The starting design was a 114-residue nanobody set against bacterial peptide deformylase, the enzyme that removes the formyl group from newly made proteins.

Target: MATLDIKFLPDPILRRKARPVSRVDARIQRLLDDMLETMYASNGVGLAAPQVGISQRLIVLDIGDGPIRVVNPRLTFLGDEEELATEGCLSVPGVVGDVWRSLRILVRGLDENGRSLKLQAEGFLARAFQHEVDHLDGVLFVDKASDVRPITTEEAPEEDLEEGAPLDQTARSA

Starting nanobody: QVQLQESGGGLVQAGGSLRLSCAASGSLFDDDIVGWYRQAPGKQREFVAISIGKATVYAGSVKGRFTISRDNAKNTVYLQMNSLEPEDTAVYYCNVRTYHGEYWGQGTQVTVSA

Backbone model:
Amino acid sequence: MATLDIKFLPDPILRRKARPVSRVDARIQRLLDDMLETMYASNGVGLAAPQVGISQRLIVLDIGDGPIRVVNPRLTFLGDEEELATEGCLSVPGVVGDVWRSLRILVRGLDENGRSLKLQAEGFLARAFQHEVDHLDGVLFVDKASDVRPITTEEAPEEDLEEGAPLDQTARSA
Amino acid sequence: QVQLQESGGGLVQAGGSLRLSCAASGSLFDDDIVGWYRQAPGKQREFVAISIGKATVYAGSVKGRFTISRDNAKNTVYLQMNSLEPEDTAVYYCNVRTYHGEYWGQGTQVTVSA
């Protein structure tokens, strides 16, 4: 296993639309594992392949309940409810911003064994999925965010969404 | 490779306005990070404003008074400074960060008199 180099804006790979994977083979499985290692080493909760220089539709997440690997993810929004919370991004260091996301989503794709994956996500997990899938379409949180601001010490916690702070979930509850 | 030239500085009375311009010798692209920094005598250079993606970010001391904008067709970055205060007196520097590197202008003096 090896950590991968994280790409930062304005690297043009962050703006490309990533290509679907035709099959999940040993190479893809190794990429997903390396992405997870990179995500953990960077204290992130999610990572998309373009952020490590790979223009393929691969994402990994772990919001505290163990790793999730998705190949060719596709999201369906469940209902119209949205939630505002602070997000950050490993590829856009130094800033955070407030982003509206759908509260509930359905995730489809393939798992690391090439089998169909179907998962309903809500809240912070739904936010994480939407953030990572945006990367596959060349969309960054700063494209959608309001109140983009420099990171303070409290807004740079190790458990953000790549950088989404727990404070947003508290504000959302209020 | 990118050269930056600021203009528009000068002497202004408190409460007045100035517009700074920064002309880039090369192309500016939407994803290039552009910004303004300032350095007062005896102080460290400090962040004023940046444009990143579709967002703008401001230091707390200038938010609501200053506006960064950019015109990529003219390869120019602007800083509109309103309601100027003596504490805004500084040399203002243009900064551009591209995929290939980070570039600074030579600075333009802004002096705000009481």

No assay was performed, so every structure and every effect on binding here is a model's prediction. Residues are numbered sequentially along each chain, without an antibody numbering scheme.

In the nanobody's CDR1, Asp31 lay against target Leu9 and formed a salt bridge with target Arg15. In CDR2, Ile52 met target Leu9 and Val92, Lys54 met Asp143, Ala55 met Val148, and Val57 lay along Val148, Arg149 and Pro150. Tyr99 of CDR3 rested on target Asp11 and Pro12. From the framework, Phe47 touched target Pro150 and Lys63 paired with target Asp147. Each trial mutated the best design so far and was compared with it.

Trial 1 changed isoleucine 52 to serine, which weakened the predicted association. Isoleucine had supplied a branched hydrocarbon to target Leu9 and Val92. The variant could not be placed with confidence, but serine is probably too small and polar for that greasy surface.

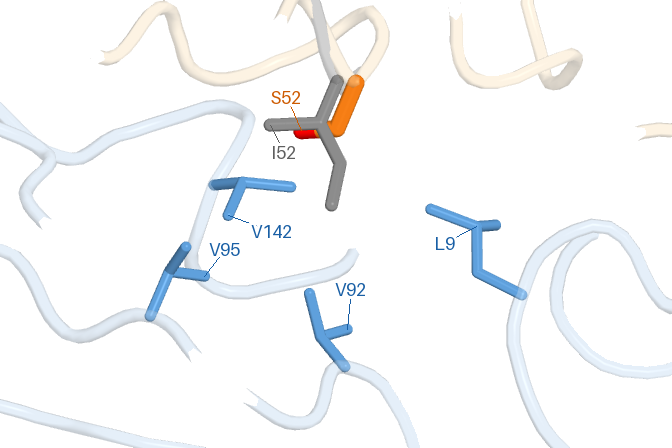
Isoleucine 52 to serine, overlaid on the earlier pose near target Leu9, Val92, Val95 and Val142, with the old side chain gray, the new one orange and target residues blue. Each close-up shows one of several predicted models, with close polar atoms joined by dashes; the text follows the consensus of the predictions, so the two can differ.

Trial 2 took tyrosine 99 to asparagine, and the bottom line was poorer predicted binding. No reliable pose emerged. Tyrosine had covered target Asp11 and Pro12, and since aromatic rings stack well against proline, a short amide was probably an inadequate substitute.

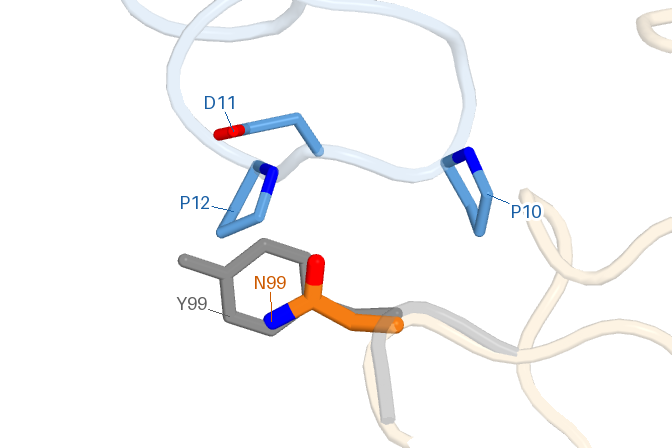
Tyrosine 99 to asparagine, overlaid on the earlier pose beside target Pro10, Asp11 and Pro12.

Trial 3 combined aspartate 31 to leucine with isoleucine 52 to proline, and the computed outcome was strongly negative. The placement was uncertain. Leucine cannot form a salt bridge with target Arg15, while proline constrains the backbone and might reach less well toward target Leu9 and Val92. Either mutation could have been responsible.

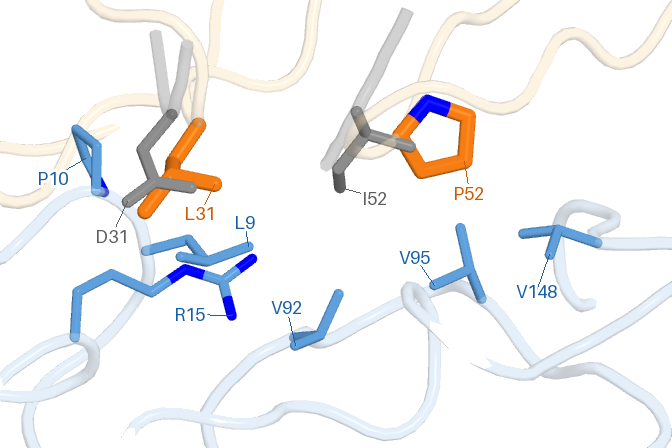
Aspartate 31 to leucine and isoleucine 52 to proline, with target Leu9, Pro10, Arg15 and Val92.

Trial 4 paired aspartate 32 to serine with tyrosine 58 to phenylalanine, greatly weakening the predicted association. Asp32 in CDR1 had only grazed target Pro10, as Tyr58 in CDR2 had target Pro150. Such faint contacts do not explain the result, and the variant had no dependable pose.

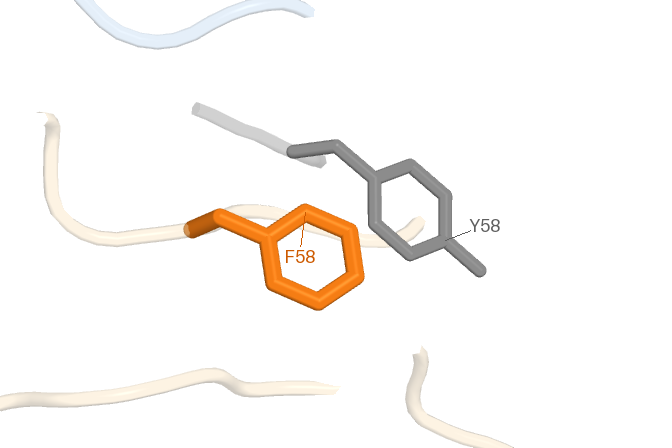
Tyrosine 58 to phenylalanine, with no target residue close enough to draw.

Trial 5 changed threonine 56 to tryptophan, and predicted binding improved. This CDR2 position merely brushed target Val148 both before and after, so the contacts do not account for the gain. Trp56 was carried forward.

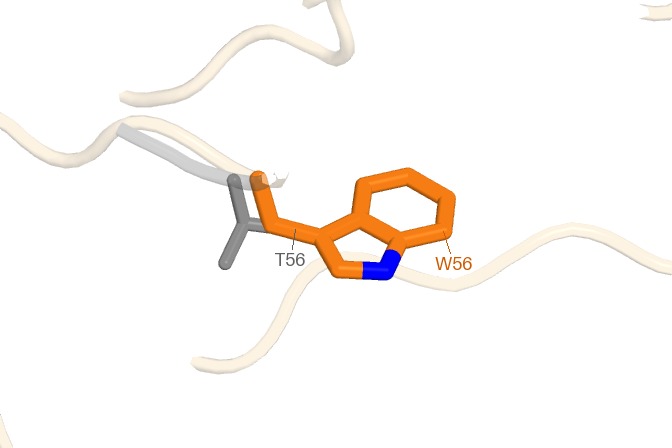
Threonine 56 to tryptophan, with no target residue close enough to draw.

Trial 6, arginine 97 to valine, was computed to be strongly negative for binding and left the pose unresolved. Arg97 in CDR3 had made only glancing contact with target Pro10. It may have supported the nanobody's own loops, though the contacts cannot establish that.

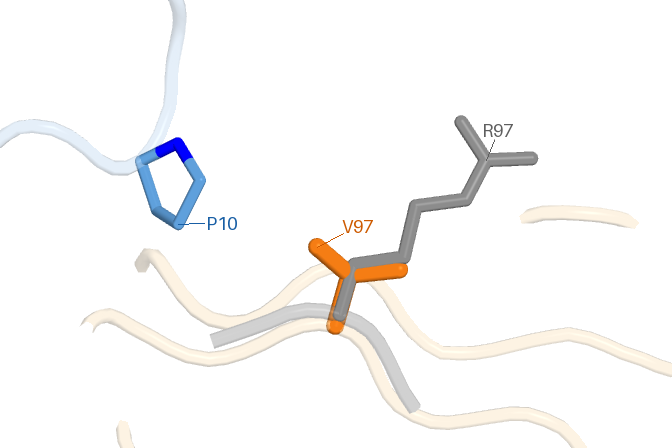
Arginine 97 to valine, overlaid on the earlier pose near target Pro10.

In trial 7, aspartate 31 to proline sharply weakened the predicted association. No trustworthy placement was found. Proline has no charge to offer target Arg15, and its ring may also have distorted CDR1 beside target Leu9.

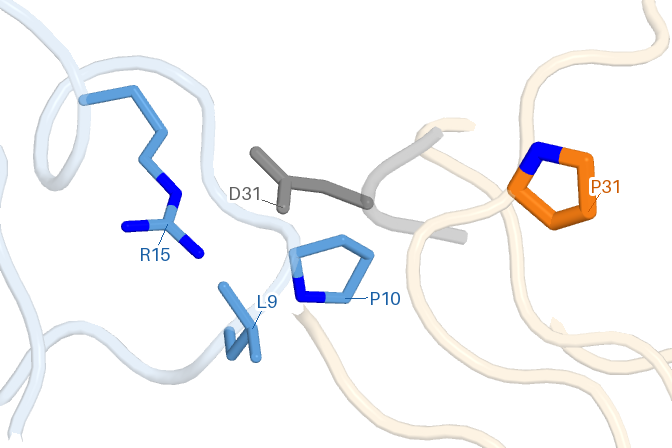
Aspartate 31 to proline, overlaid on the earlier pose near target Leu9, Pro10 and Arg15.

Trial 8 changed isoleucine 33 to methionine, giving much poorer predicted binding and an uncertain pose. Ile33 in CDR1 had just skimmed target Leu9 and Pro10. Both side chains are hydrophobic, so shape may have mattered, methionine being longer, unbranched and more flexible.

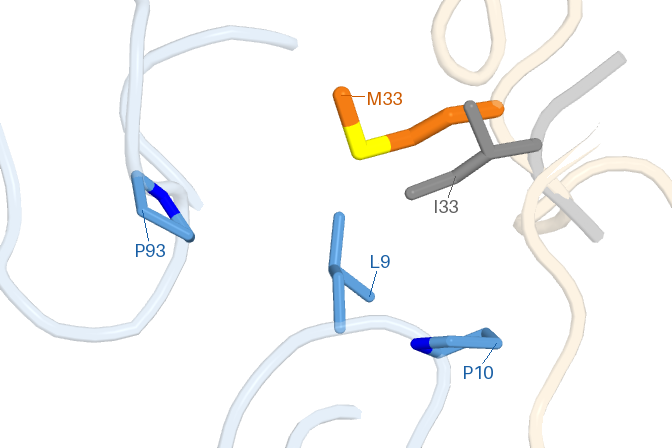
Isoleucine 33 to methionine, with target Leu9, Pro10 and Pro93.

Trial 9 took aspartate 31 to asparagine, and the computed outcome was heavily negative. Again the nanobody could not be positioned reliably. Asparagine keeps nearly the size and shape of aspartate but lacks its charge, which makes this the clearest hint that the salt bridge to target Arg15 mattered. The leucine and proline variants fit that reading.

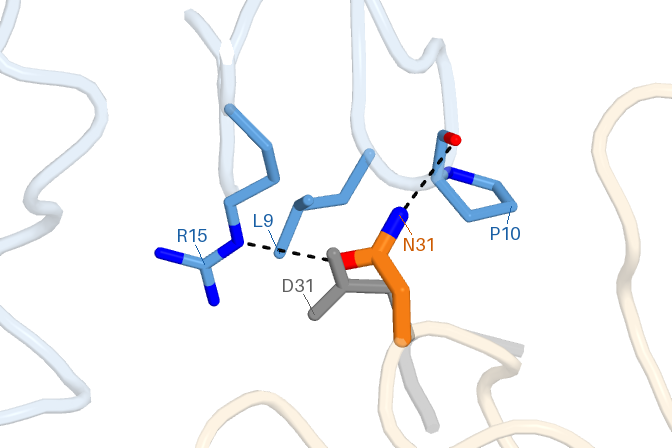
Aspartate 31 to asparagine, with target Leu9, Pro10 and Arg15.

Trial 10 joined alanine 55 to valine with tyrosine 99 to proline, and the predicted association was far weaker. Valine added bulk where alanine already touched target Val148, and proline removed the aromatic ring from target Asp11 and Pro12. The pose was doubtful, and the effects could not be separated.

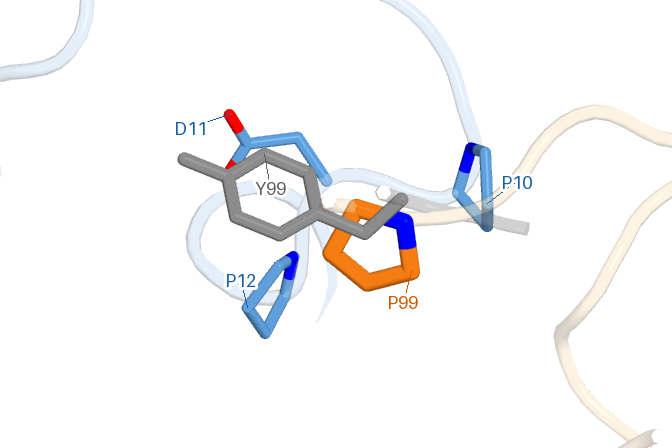
Tyrosine 99 to proline, with target Pro10, Asp11 and Pro12.

Trial 11 changed tyrosine 99 to glutamine, and predicted binding was much poorer, with no settled pose. Glutamine reaches farther than asparagine and can form hydrogen bonds, but it presumably could not replace a broad ring against target Asp11 and Pro12.

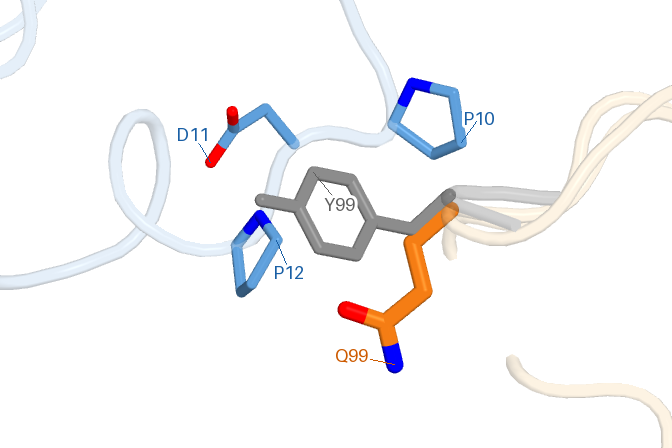
Tyrosine 99 to glutamine, overlaid on the earlier pose beside target Pro10, Asp11 and Pro12.

Trial 12 combined alanine 55 to valine with tyrosine 99 to arginine, for a strongly negative computed outcome. Arginine could in principle pair with target Asp11, but no credible pose supported this. Valine's effect beside target Val148 remained unknown, because it was never tested apart from losing the tyrosine.

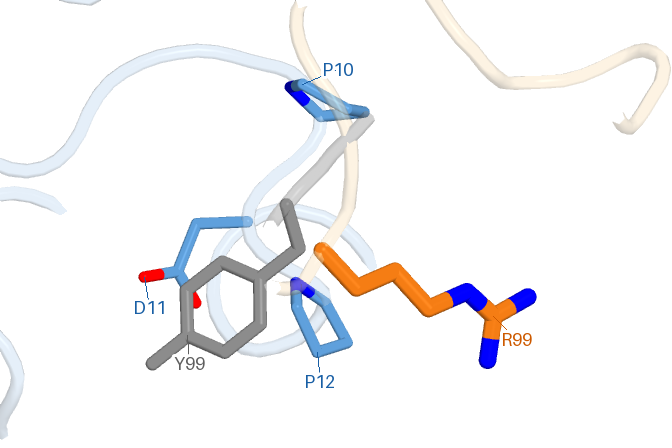
Tyrosine 99 to arginine, with target Pro10, Asp11 and Pro12.

In trial 13, glycine 53 to valine greatly strengthened the predicted association. Glycine, which has no side chain, had only skirted target Leu9, Arg15 and Val142 from its place in CDR2. Valine settled against the helix residue Val142, probably filling spare room with a well-matched hydrophobic group. Nanobody Asp31 also gained contact with target Pro10, while the salt bridge from Lys63 to target Asp147 disappeared, suggesting that it was dispensable. Val53 was carried forward alongside Trp56.

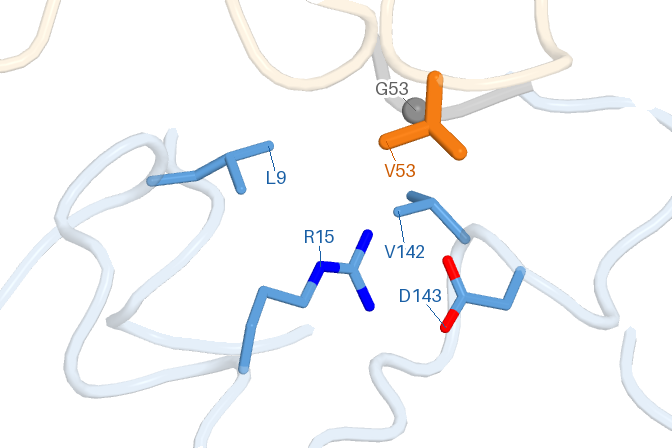
Glycine 53 to valine, with the old binder overlaid on the new pose near target Leu9, Arg15, Val142 and Asp143.

Trial 14, tyrosine 99 to threonine, gave poorer predicted binding. Threonine still touched target Pro12 but no longer reached Asp11. Elsewhere, nanobody Ile52 picked up target Val92 and Asp31 let go of target Pro10. The smaller footprint at position 99 supports the inference that tyrosine's breadth was useful.

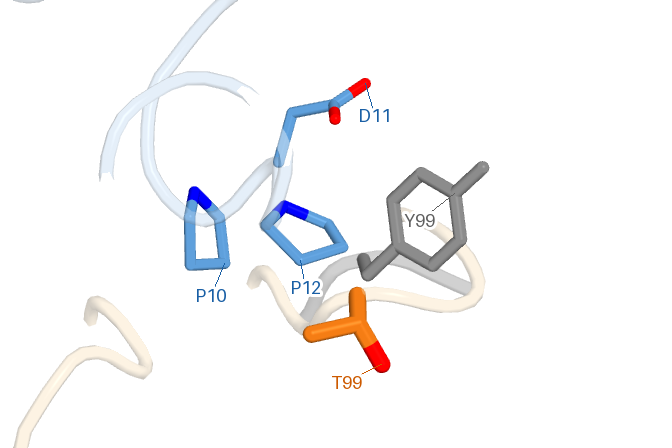
Tyrosine 99 to threonine, with target Pro10, Asp11 and Pro12.

Trial 15 paired valine 57 to threonine with arginine 97 to lysine, and the computed effect was strongly negative. Threonine put a hydroxyl in place of a methyl where valine had lain along target Val148, Arg149 and Pro150. Lysine kept the charge near target Pro10 but lacked arginine's flat guanidinium group. The pose was unreliable, and either seemingly conservative mutation could have been costly.

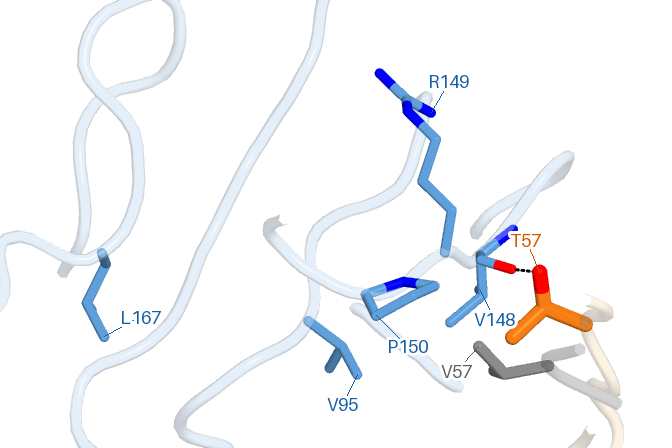
Valine 57 to threonine, with target Val95, Val148, Arg149 and Pro150.

Trial 16 combined isoleucine 52 to lysine with tyrosine 99 to glycine, severely weakening the predicted association. In the best design so far, Ile52 sat against target Val95 and Val142, an unwelcoming setting for a charge. Glycine left no side chain for target Asp11 and Pro12. Both were plausible liabilities, although no firm pose was available to inspect.

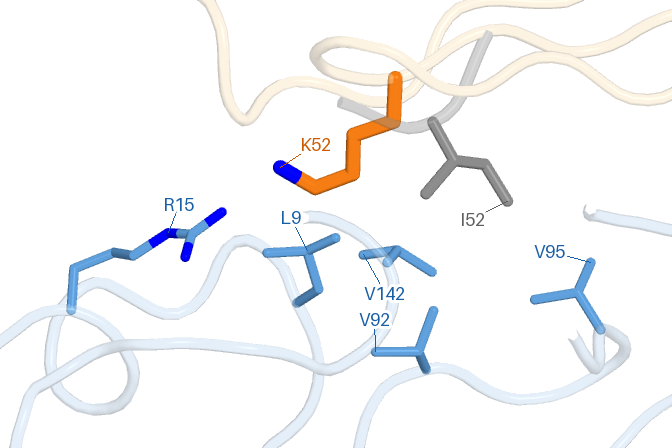
Isoleucine 52 to lysine, overlaid on the earlier pose near target Val92, Val95 and Val142.

Trial 17 changed tryptophan 56 to serine and histidine 100 to asparagine, and predicted binding improved. Serine, like tryptophan, scarcely met target Val148, and position 100 in CDR3 had no consistent target contact with either residue. Nanobody Ile52 gained target Val92, while Asp31 lost target Pro10 and Phe47 lost target Pro150. These shifts do not explain the gain, and neither mutation can be credited alone. Both were kept.

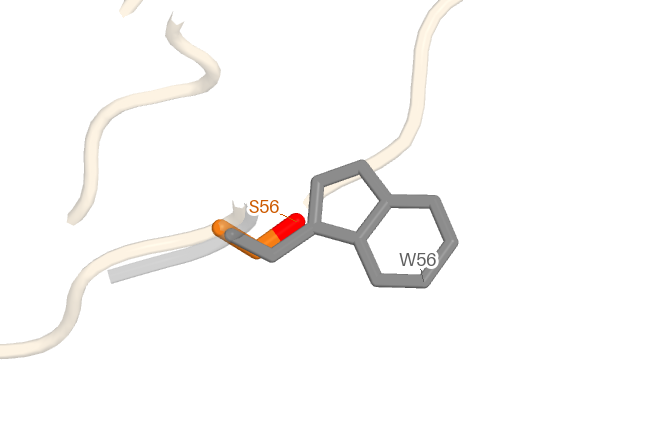
Tryptophan 56 to serine, with no target residue close enough to draw.

That variant was the best overall, with a confidently modelled interface and far better predicted binding than the start. Its net mutations were glycine 53 to valine, threonine 56 to serine and histidine 100 to asparagine.

Final nanobody: QVQLQESGGGLVQAGGSLRLSCAASGSLFDDDIVGWYRQAPGKQREFVAISIVKASVYAGSVKGRFTISRDNAKNTVYLQMNSLEPEDTAVYYCNVRTYNGEYWGQGTQVTVSA

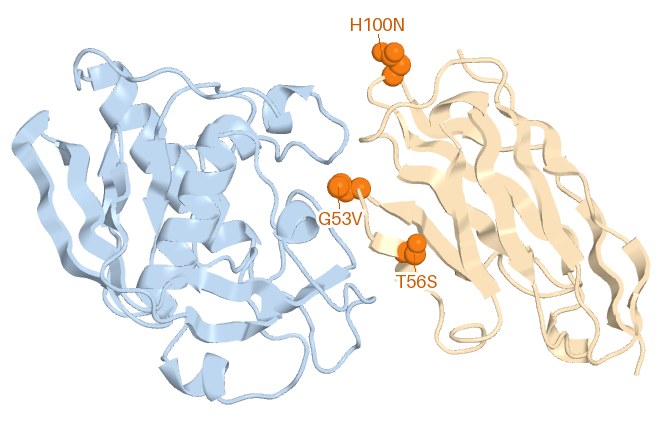
The whole final complex, with the target pale blue, the binder pale orange and side chains that differ from the start as orange spheres.

For this target, the predictions favored a largely hydrophobic CDR2 surface: Val53 against target Val142, Ile52 against target Val92, and Val57 along target Val95 and the Val148 to Pro150 loop. Ala55 on target Val148 and a hydrogen bond from Lys54 to the backbone of target Asp143 completed that face, though neither was tested alone. At the target's Leu9 to Arg15 segment, they favored a negative charge at nanobody position 31 for Arg15, a branched isoleucine at 33 for Leu9, and a broad tyrosine ring at 99 for Asp11 and Pro12. Position 56 accepted both large and small side chains, and the framework contacts appeared expendable.

The predictions argued against neutralizing the nanobody's Asp31, making position 52 polar, or giving up the ring at 99. They also favored leaving its Ile33 and Arg97 alone, since even residues that had hardly met the target could be costly to replace.